User: How can a nanobody hold a site where exposed nonpolar side chains sit among arginines and a lysine, so that it must cover greasy surface while accommodating positive charge? The target is an AlpA family phage regulatory protein from a Pseudomonadota bacterium, possibly just one domain of it.

Target: MNGREREMEAERVLVRLPGVIRMTGLGRSTIYRLMAERKFPAPVKLAELLNGWRAADLAEWCDARRSSAGH

Starting nanobody: QVQLVESGGGLVQAGGSLRLSCVVSGSISSAYIMGWYRQAPGKQRELVAAITSDGFPVYVDSVKGRFTISKDNAKKTVYLQMNSLKPEDTADYFCNLGLYGSPTAEVWGQGTQVTVSS

Co-folded model of the target and the binder:
Amino acid sequence: MNGREREMEAERVLVRLPGVIRMTGLGRSTIYRLMAERKFPAPVKLAELLNGWRAADLAEWCDARRSSAGH
Amino acid sequence: QVQLVESGGGLVQAGGSLRLSCVVSGSISSAYIMGWYRQAPGKQRELVAAITSDGFPVYVDSVKGRFTISKDNAKKTVYLQMNSLKPEDTADYFCNLGLYGSPTAEVWGQGTQVTVSS
Repeated sequence: MNGREREMEAERVLVRLPGVIRMTGLGRSTIYRLMAERKFPAPVKLAELLNGWRAADLAEWCDARRSSAGH
Repeated sequence: QVQLVESGGGLVQAGGSLRLSCVVSGSISSAYIMGWYRQAPGKQRELVAAITSDGFPVYVDSVKGRFTISKDNAKKTVYLQMNSLKPEDTADYFCNLGLYGSPTAEVWGQGTQVTVSS
């Protein structure tokens, strides 16, 4: 990863659905189902009818699964 | 503010069908997920099916292939078509709307009872 690519990732606080899929390994249907079950981080509004997820919230969600699995 | 009005519940024989409707009143300017949840006596409320504002449906495994969620944007209505009903589908069915961008912006309907007799 070169410095420009790392800077772009570091400057992004919000992640759209393709990035959520990459970070979590979950499919679109599973993500929406977990959201509906209140078992996934809620997105935040970026603009009218446009949402994204905080990368920190996704990381925390992923870490909680690792911690549970790592026992 | 946004309100949800449910209809379509009732008593039906096993193998029968019902269609639930959830009419949204008010204006929605955010992306959303609308869905149907159910609660049987002595059990916790559980997701049945949901649909996003752009029309993507999701289902729990127990209803997949039997229930269909859909929406009519012109009527601001979300439907749940329930086919091949079983006694274990008996529950109070609740409509829910979750507005993205506001963690406290969640609206529930009052519920509609579905009773499936054997």

Model: Shape and charge both need attention. With each chain numbered sequentially, not by an antibody scheme, the starting binder lies against a helical stretch of the target from Arg28 to Glu37, reaching on to Arg38, Pro43 and Asn51. All structures and binding effects here come from computation, not experiment. Each candidate is compared with the parent, the best design so far.

User: Take arginine in place of Ser29, leucine in place of Phe56 and alanine in place of Val58. Binder Ser29 grazes target Lys45, Glu48 and Leu49; Phe56 rests on target Arg28, Ser29 and Tyr32; Val58 meets target Ser29.

Model: This candidate is predicted to bind far more weakly. No reliable pose emerges. Shrinking two neighboring CDR2 side chains may remove support from the helix, but the three changes cannot be separated.

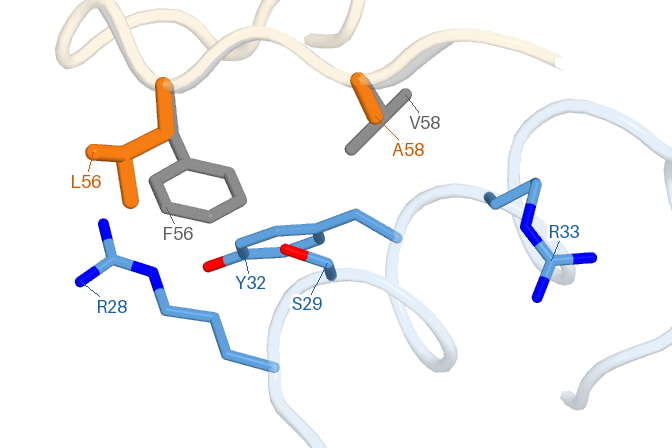
Leucine in place of Phe56 and alanine in place of Val58, overlaid on the parent's pose near target Arg28, Ser29, Tyr32 and Arg33, with old side chains gray, new ones orange and target residues blue. Here and below, any dashes link polar atoms that lie close in one sampled model; the discussion ignores those that don't recur across predictions.

User: What about valine in place of Ile33, the CDR1 residue lying against target Met35?

Model: That is expected to hurt badly, and the binder's placement becomes uncertain. Valine is only one carbon smaller, which suggests that this position needs reach to cover the methionine.

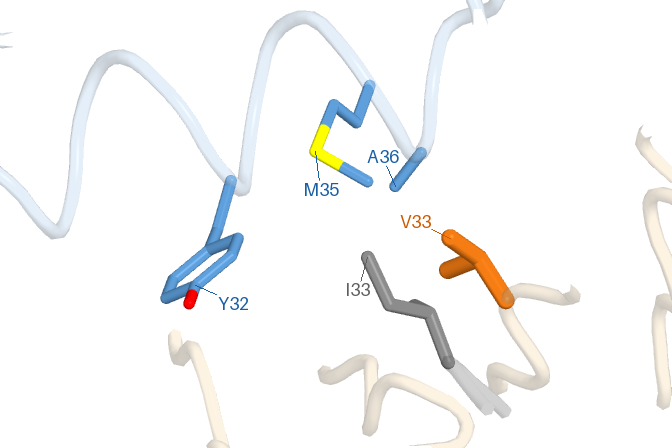
Valine in place of Ile33, beside target Tyr32, Met35 and Ala36.

User: Suppose valine in place of Ile33 comes with threonine in place of Ala31 and isoleucine in place of Thr52? Ala31 brushes target Leu49 and Asn51, and Thr52 leans on target Tyr32.

Model: Weaker binding is predicted, again without a trustworthy pose. The valine could account for the loss, and its companions' individual effects are unknown.

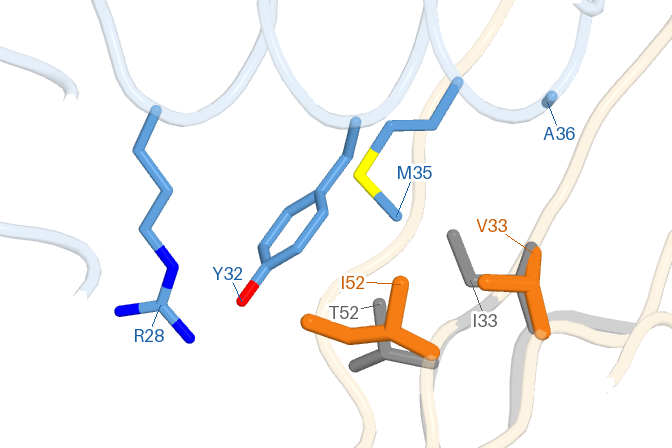
Valine in place of Ile33 and isoleucine in place of Thr52, overlaid on the parent's pose near target Arg28, Tyr32, Met35 and Ala36.

User: And tyrosine in place of Val58, which touches target Ser29?

Model: It is expected to hurt. The tyrosine reaches target Ser29, Tyr32 and Arg33, but the binder shifts. Its Ala31 gains target Pro43, Val44 and Lys45, while its Phe56 leaves Arg28 and Ser29 and its Leu47 leaves Glu37. The ring probably needs more room than the original pose allows.

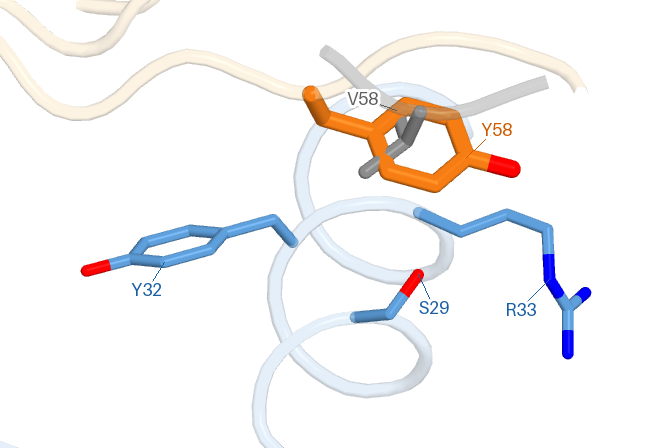
Tyrosine in place of Val58, with target Ser29, Tyr32 and Arg33.

User: How about threonine in place of Ser29, methionine in place of Phe56 and alanine in place of Tyr59? The serine skims target Lys45, Glu48 and Leu49, the phenylalanine covers target Arg28, Ser29 and Tyr32, and the tyrosine just reaches target Arg33.

Model: The prediction is much weaker binding, with no dependable pose. Losing the ring is a plausible cause, since Phe56 makes the firmest contacts of the three, but nothing here isolates it.

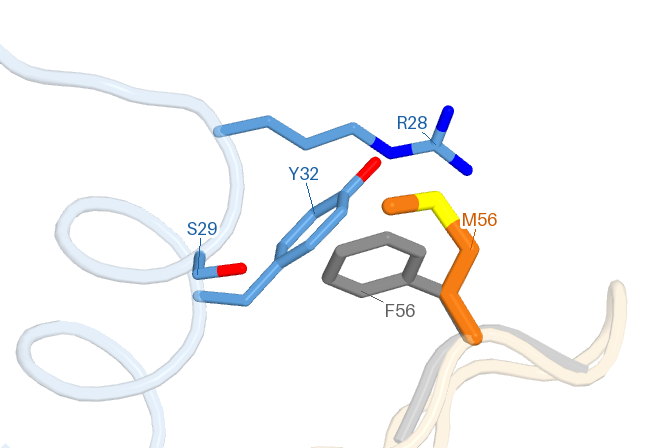
Methionine in place of Phe56, overlaid on the parent's pose near target Arg28, Ser29 and Tyr32.

User: Consider leucine in place of Phe56, serine in place of Asn96 and threonine in place of Gly101. Besides the ring's helix contacts, Asn96 hydrogen-bonds to target Arg38, and Gly101 lies lightly against target Pro43, Val44 and Lys45.

Model: Together they are expected to hurt greatly. The complex cannot be modelled with confidence. Serine may fall short of the arginine and threonine may crowd the loop, though any of the three could be responsible.

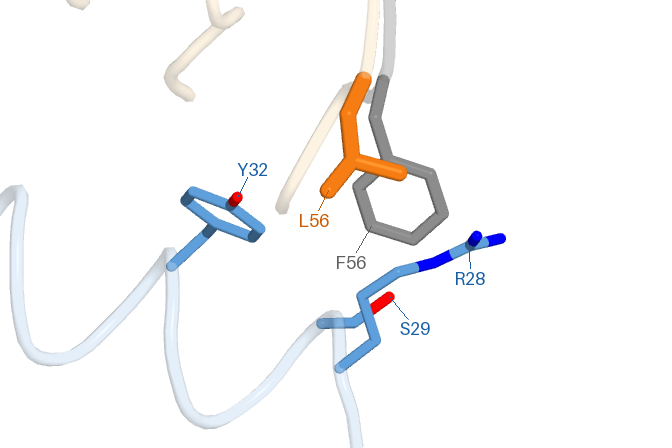
Leucine in place of Phe56, near target Arg28, Ser29 and Tyr32.

User: What does leucine in place of Gly98 do? That CDR3 glycine has no steady contact with the target.

Model: This candidate is predicted to bind more tightly and becomes the parent. The leucine lightly touches target Met35 and Arg38, and binder Tyr37 gains a hydrogen bond to Arg38. It may fill a gap or steady the loop, as the light contacts alone explain little.

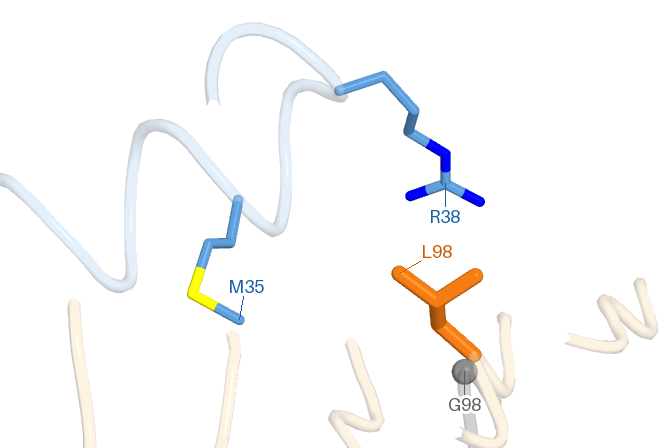
Leucine in place of Gly98, with target Met35 and Arg38.

User: And methionine in place of Ile33, which sits on target Met35?

Model: The change is expected to help, so it is kept alongside Leu98. Methionine spans target Tyr32, Met35 and Ala36, and the binder's own Tyr32 settles on target Met35, Ala42 and Pro43. Binder Tyr37 and Asn96 lose their hydrogen bonds to Arg38, and Phe56 loses target Ser29. The longer, flexible chain apparently covers enough nonpolar surface to outweigh that, consistent with valine's poor showing.

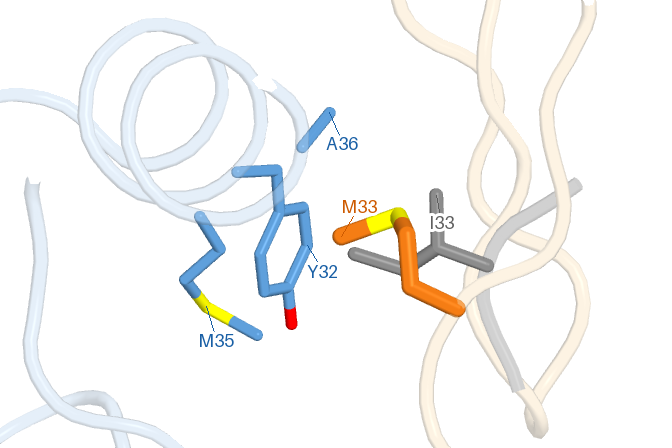
Methionine in place of Ile33, against target Tyr32, Met35 and Ala36.

User: What about arginine in place of Phe56, now resting on target Arg28 and Tyr32?

Model: Binding is predicted to weaken. Arginine still meets the tyrosine but brings positive charge close to Arg28, and binder Thr104 loses target Ala42. Repulsion and the missing aromatic ring probably both contribute.

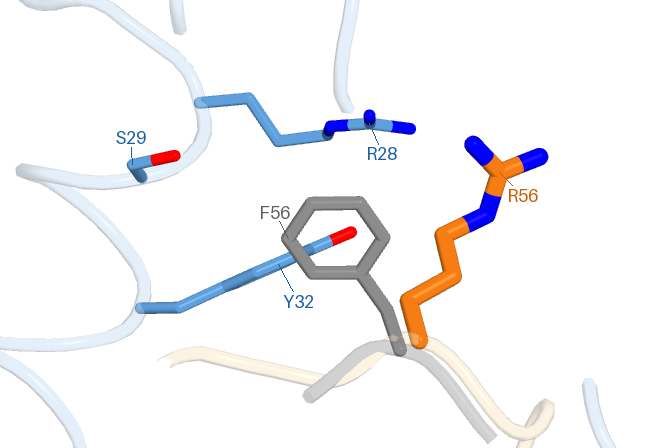
Arginine in place of Phe56, near target Arg28, Ser29 and Tyr32.

User: Take arginine in place of Ser53, proline in place of Tyr59 and aspartate in place of Tyr100. Ser53 grazes target Leu49 and Asn51, and Tyr59 grazes Arg33. Tyr100 covers target Pro43, Val44, Lys45 and Asn51, hydrogen-bonding to the asparagine.

Model: This combination is predicted to bind far more weakly. The arginine lies along target Lys45, Glu48, Leu49 and Asn51, with a hydrogen bond to Asn51, and the proline meets target Ser29. But the aspartate only brushes Lys45, and binder Leu47 and Val58 lose helix contacts. Giving up Tyr100's broad face is a likely cost, though proline could also distort the backbone.

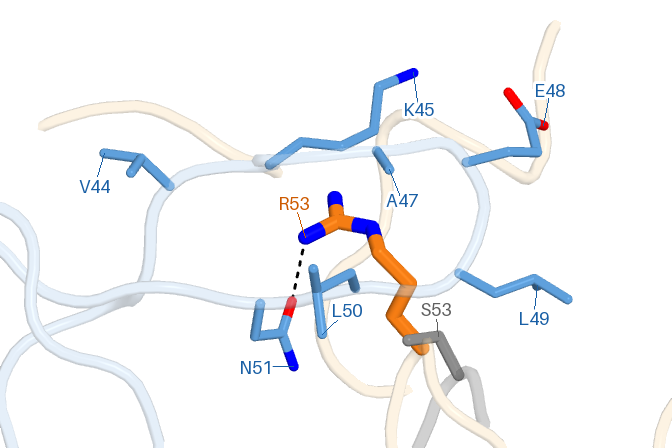
Arginine in place of Ser53, with target Val44, Lys45 and Ala47 through Asn51.

User: What of leucine in place of Phe56 on its own, where the ring touches target Arg28 and Tyr32?

Model: It is expected to hurt. Leucine keeps the tyrosine but loses Arg28. Nonpolar character therefore seems insufficient, and a flat aromatic face, which can lie against an arginine, probably matters.

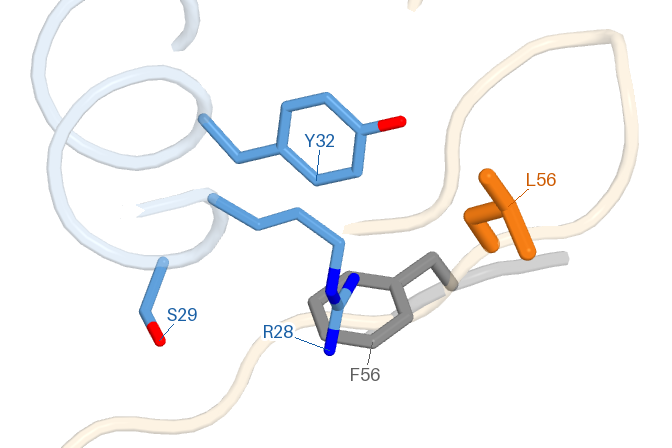
Leucine in place of Phe56, beside target Arg28, Ser29 and Tyr32.

User: And alanine in place of Asp54, which only skims target Leu49?

Model: Predicted binding is essentially unchanged, so the parent stays. Alanine skims the same leucine, suggesting that the acid contributes little at this edge.

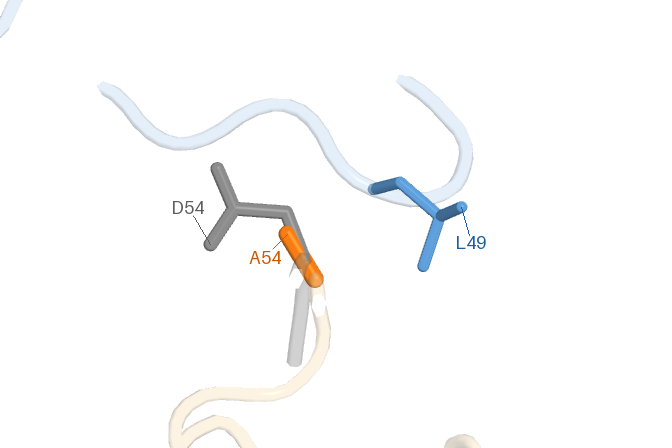
Alanine in place of Asp54, near target Leu49.

User: Consider threonine in place of the binder's Tyr32, aspartate in place of Ser53 and alanine in place of Thr104. The tyrosine lies on target Met35, Ala42 and Pro43, the serine brushes Leu49 and Asn51, and Thr104 sits against Ala42.

Model: Tighter binding is predicted, and all three pass into the new parent. Thr32 keeps target Pro43, while Asp53 grazes Lys45 and Ala104 grazes Ala42. Binder Tyr37 gains contact with Ala36 and regains its Arg38 hydrogen bond, and Phe56 recovers target Ser29. Binder Leu47 loses Arg33, Leu98 loses Ala36, and Tyr100 loses its Asn51 hydrogen bond. Smaller side chains may let the binder seat better, and aspartate may suit the lysine, but this candidate alone cannot assign credit.

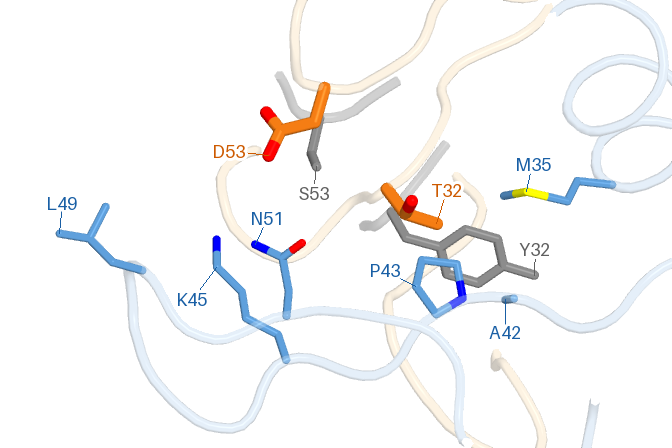
Threonine in place of binder Tyr32 and aspartate in place of Ser53, with target Met35, Ala42, Pro43, Lys45, Leu49 and Asn51.

User: What happens with tyrosine back in place of Thr32, which touches target Pro43?

Model: The reversal is expected to hurt. Tyrosine again covers target Met35, Ala42 and Pro43, and binder Glu106 gains packing against Arg38. However, binder Tyr37 and Asn96 lose their hydrogen bonds to Arg38, and Leu98 loses Met35. Threonine thus helps in this setting, perhaps by leaving room for those interactions.

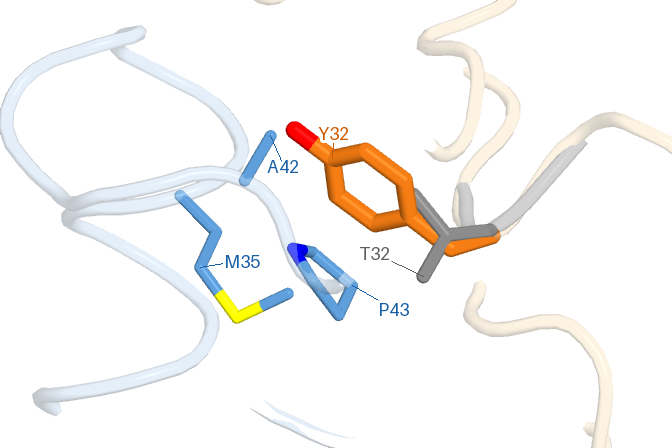
Tyrosine in place of Thr32, against target Met35, Ala42 and Pro43.

User: How about tryptophan in place of Phe56, which covers target Arg28, Ser29 and Tyr32?

Model: It is predicted to bind about as tightly, and phenylalanine stays. Tryptophan holds Arg28 and Tyr32, though not Ser29. That fits a preference for an aromatic face, with no reward for extra size.

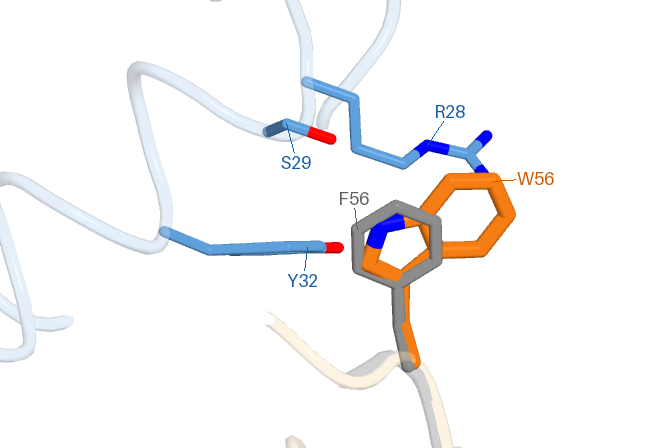
Tryptophan in place of Phe56, with target Arg28, Ser29 and Tyr32.

User: And threonine in place of Met33, which spans target Tyr32, Met35 and Ala36?

Model: A large loss of binding is predicted. Threonine scarcely reaches Met35. Binder Tyr100 picks up that methionine but leaves Val44 and Lys45, Thr32 loses Pro43, and Val58 gains Arg33. Like valine, threonine is probably too short for this patch, and it is polar as well.

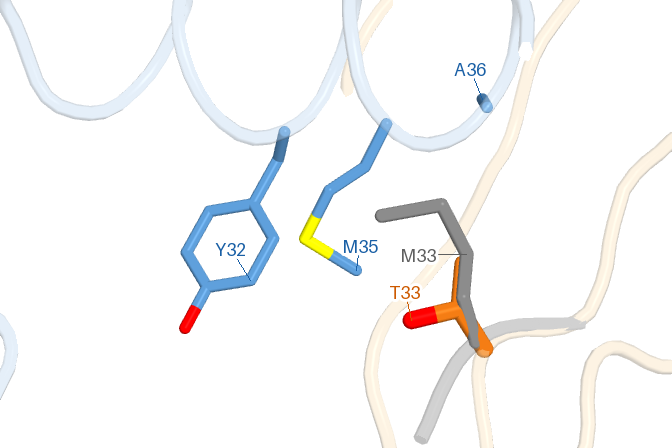
Threonine in place of Met33, near target Tyr32, Met35 and Ala36.

User: Which design comes out best?

Model: The parent carrying Thr32, Met33, Asp53, Leu98 and Ala104. It has a confidently modelled interface and is predicted to bind far more tightly than the starting nanobody.

Its sequence: QVQLVESGGGLVQAGGSLRLSCVVSGSISSATMMGWYRQAPGKQRELVAAITDDGFPVYVDSVKGRFTISKDNAKKTVYLQMNSLKPEDTADYFCNLLLYGSPAAEVWGQGTQVTVSS

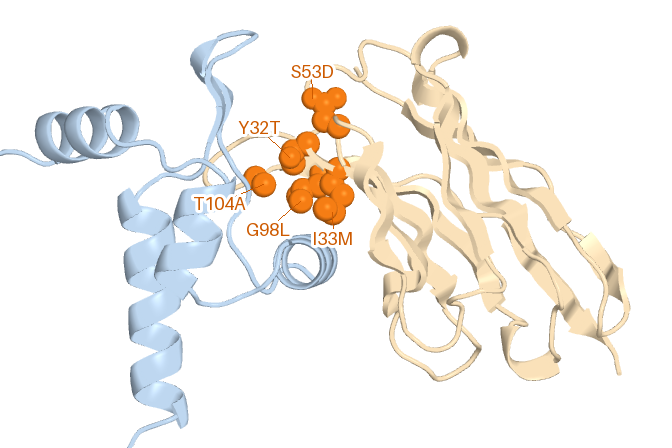
The whole final complex, with the target pale blue, the binder pale orange and side chains that differ from the start as orange spheres.

User: So what does this target want from a binder?

Model: The predictions favor a long, flexible nonpolar side chain at binder position 33, covering target Tyr32, Met35 and Ala36, with leucine at 98 beside Met35 and Arg38. At 56 they favor an aromatic ring against target Arg28 and Tyr32, and at 32, threonine over tyrosine.

In the final model, binder Tyr37, Asn96 and Glu106 meet target Arg38 with hydrogen bonds and a salt bridge. Binder Tyr100 covers target Pro43, Val44, Lys45 and Asn51, while the backbones of binder Ser29 and Gly101 hydrogen-bond to Lys45 and Pro43, and Ser102 bonds to target Asp57. These look worth preserving, though none is tested alone.

The predictions disfavor short side chains at 33, leucine or positive charge at 56, a bulky ring at 58, and extra contacts that come at the expense of neighboring ones.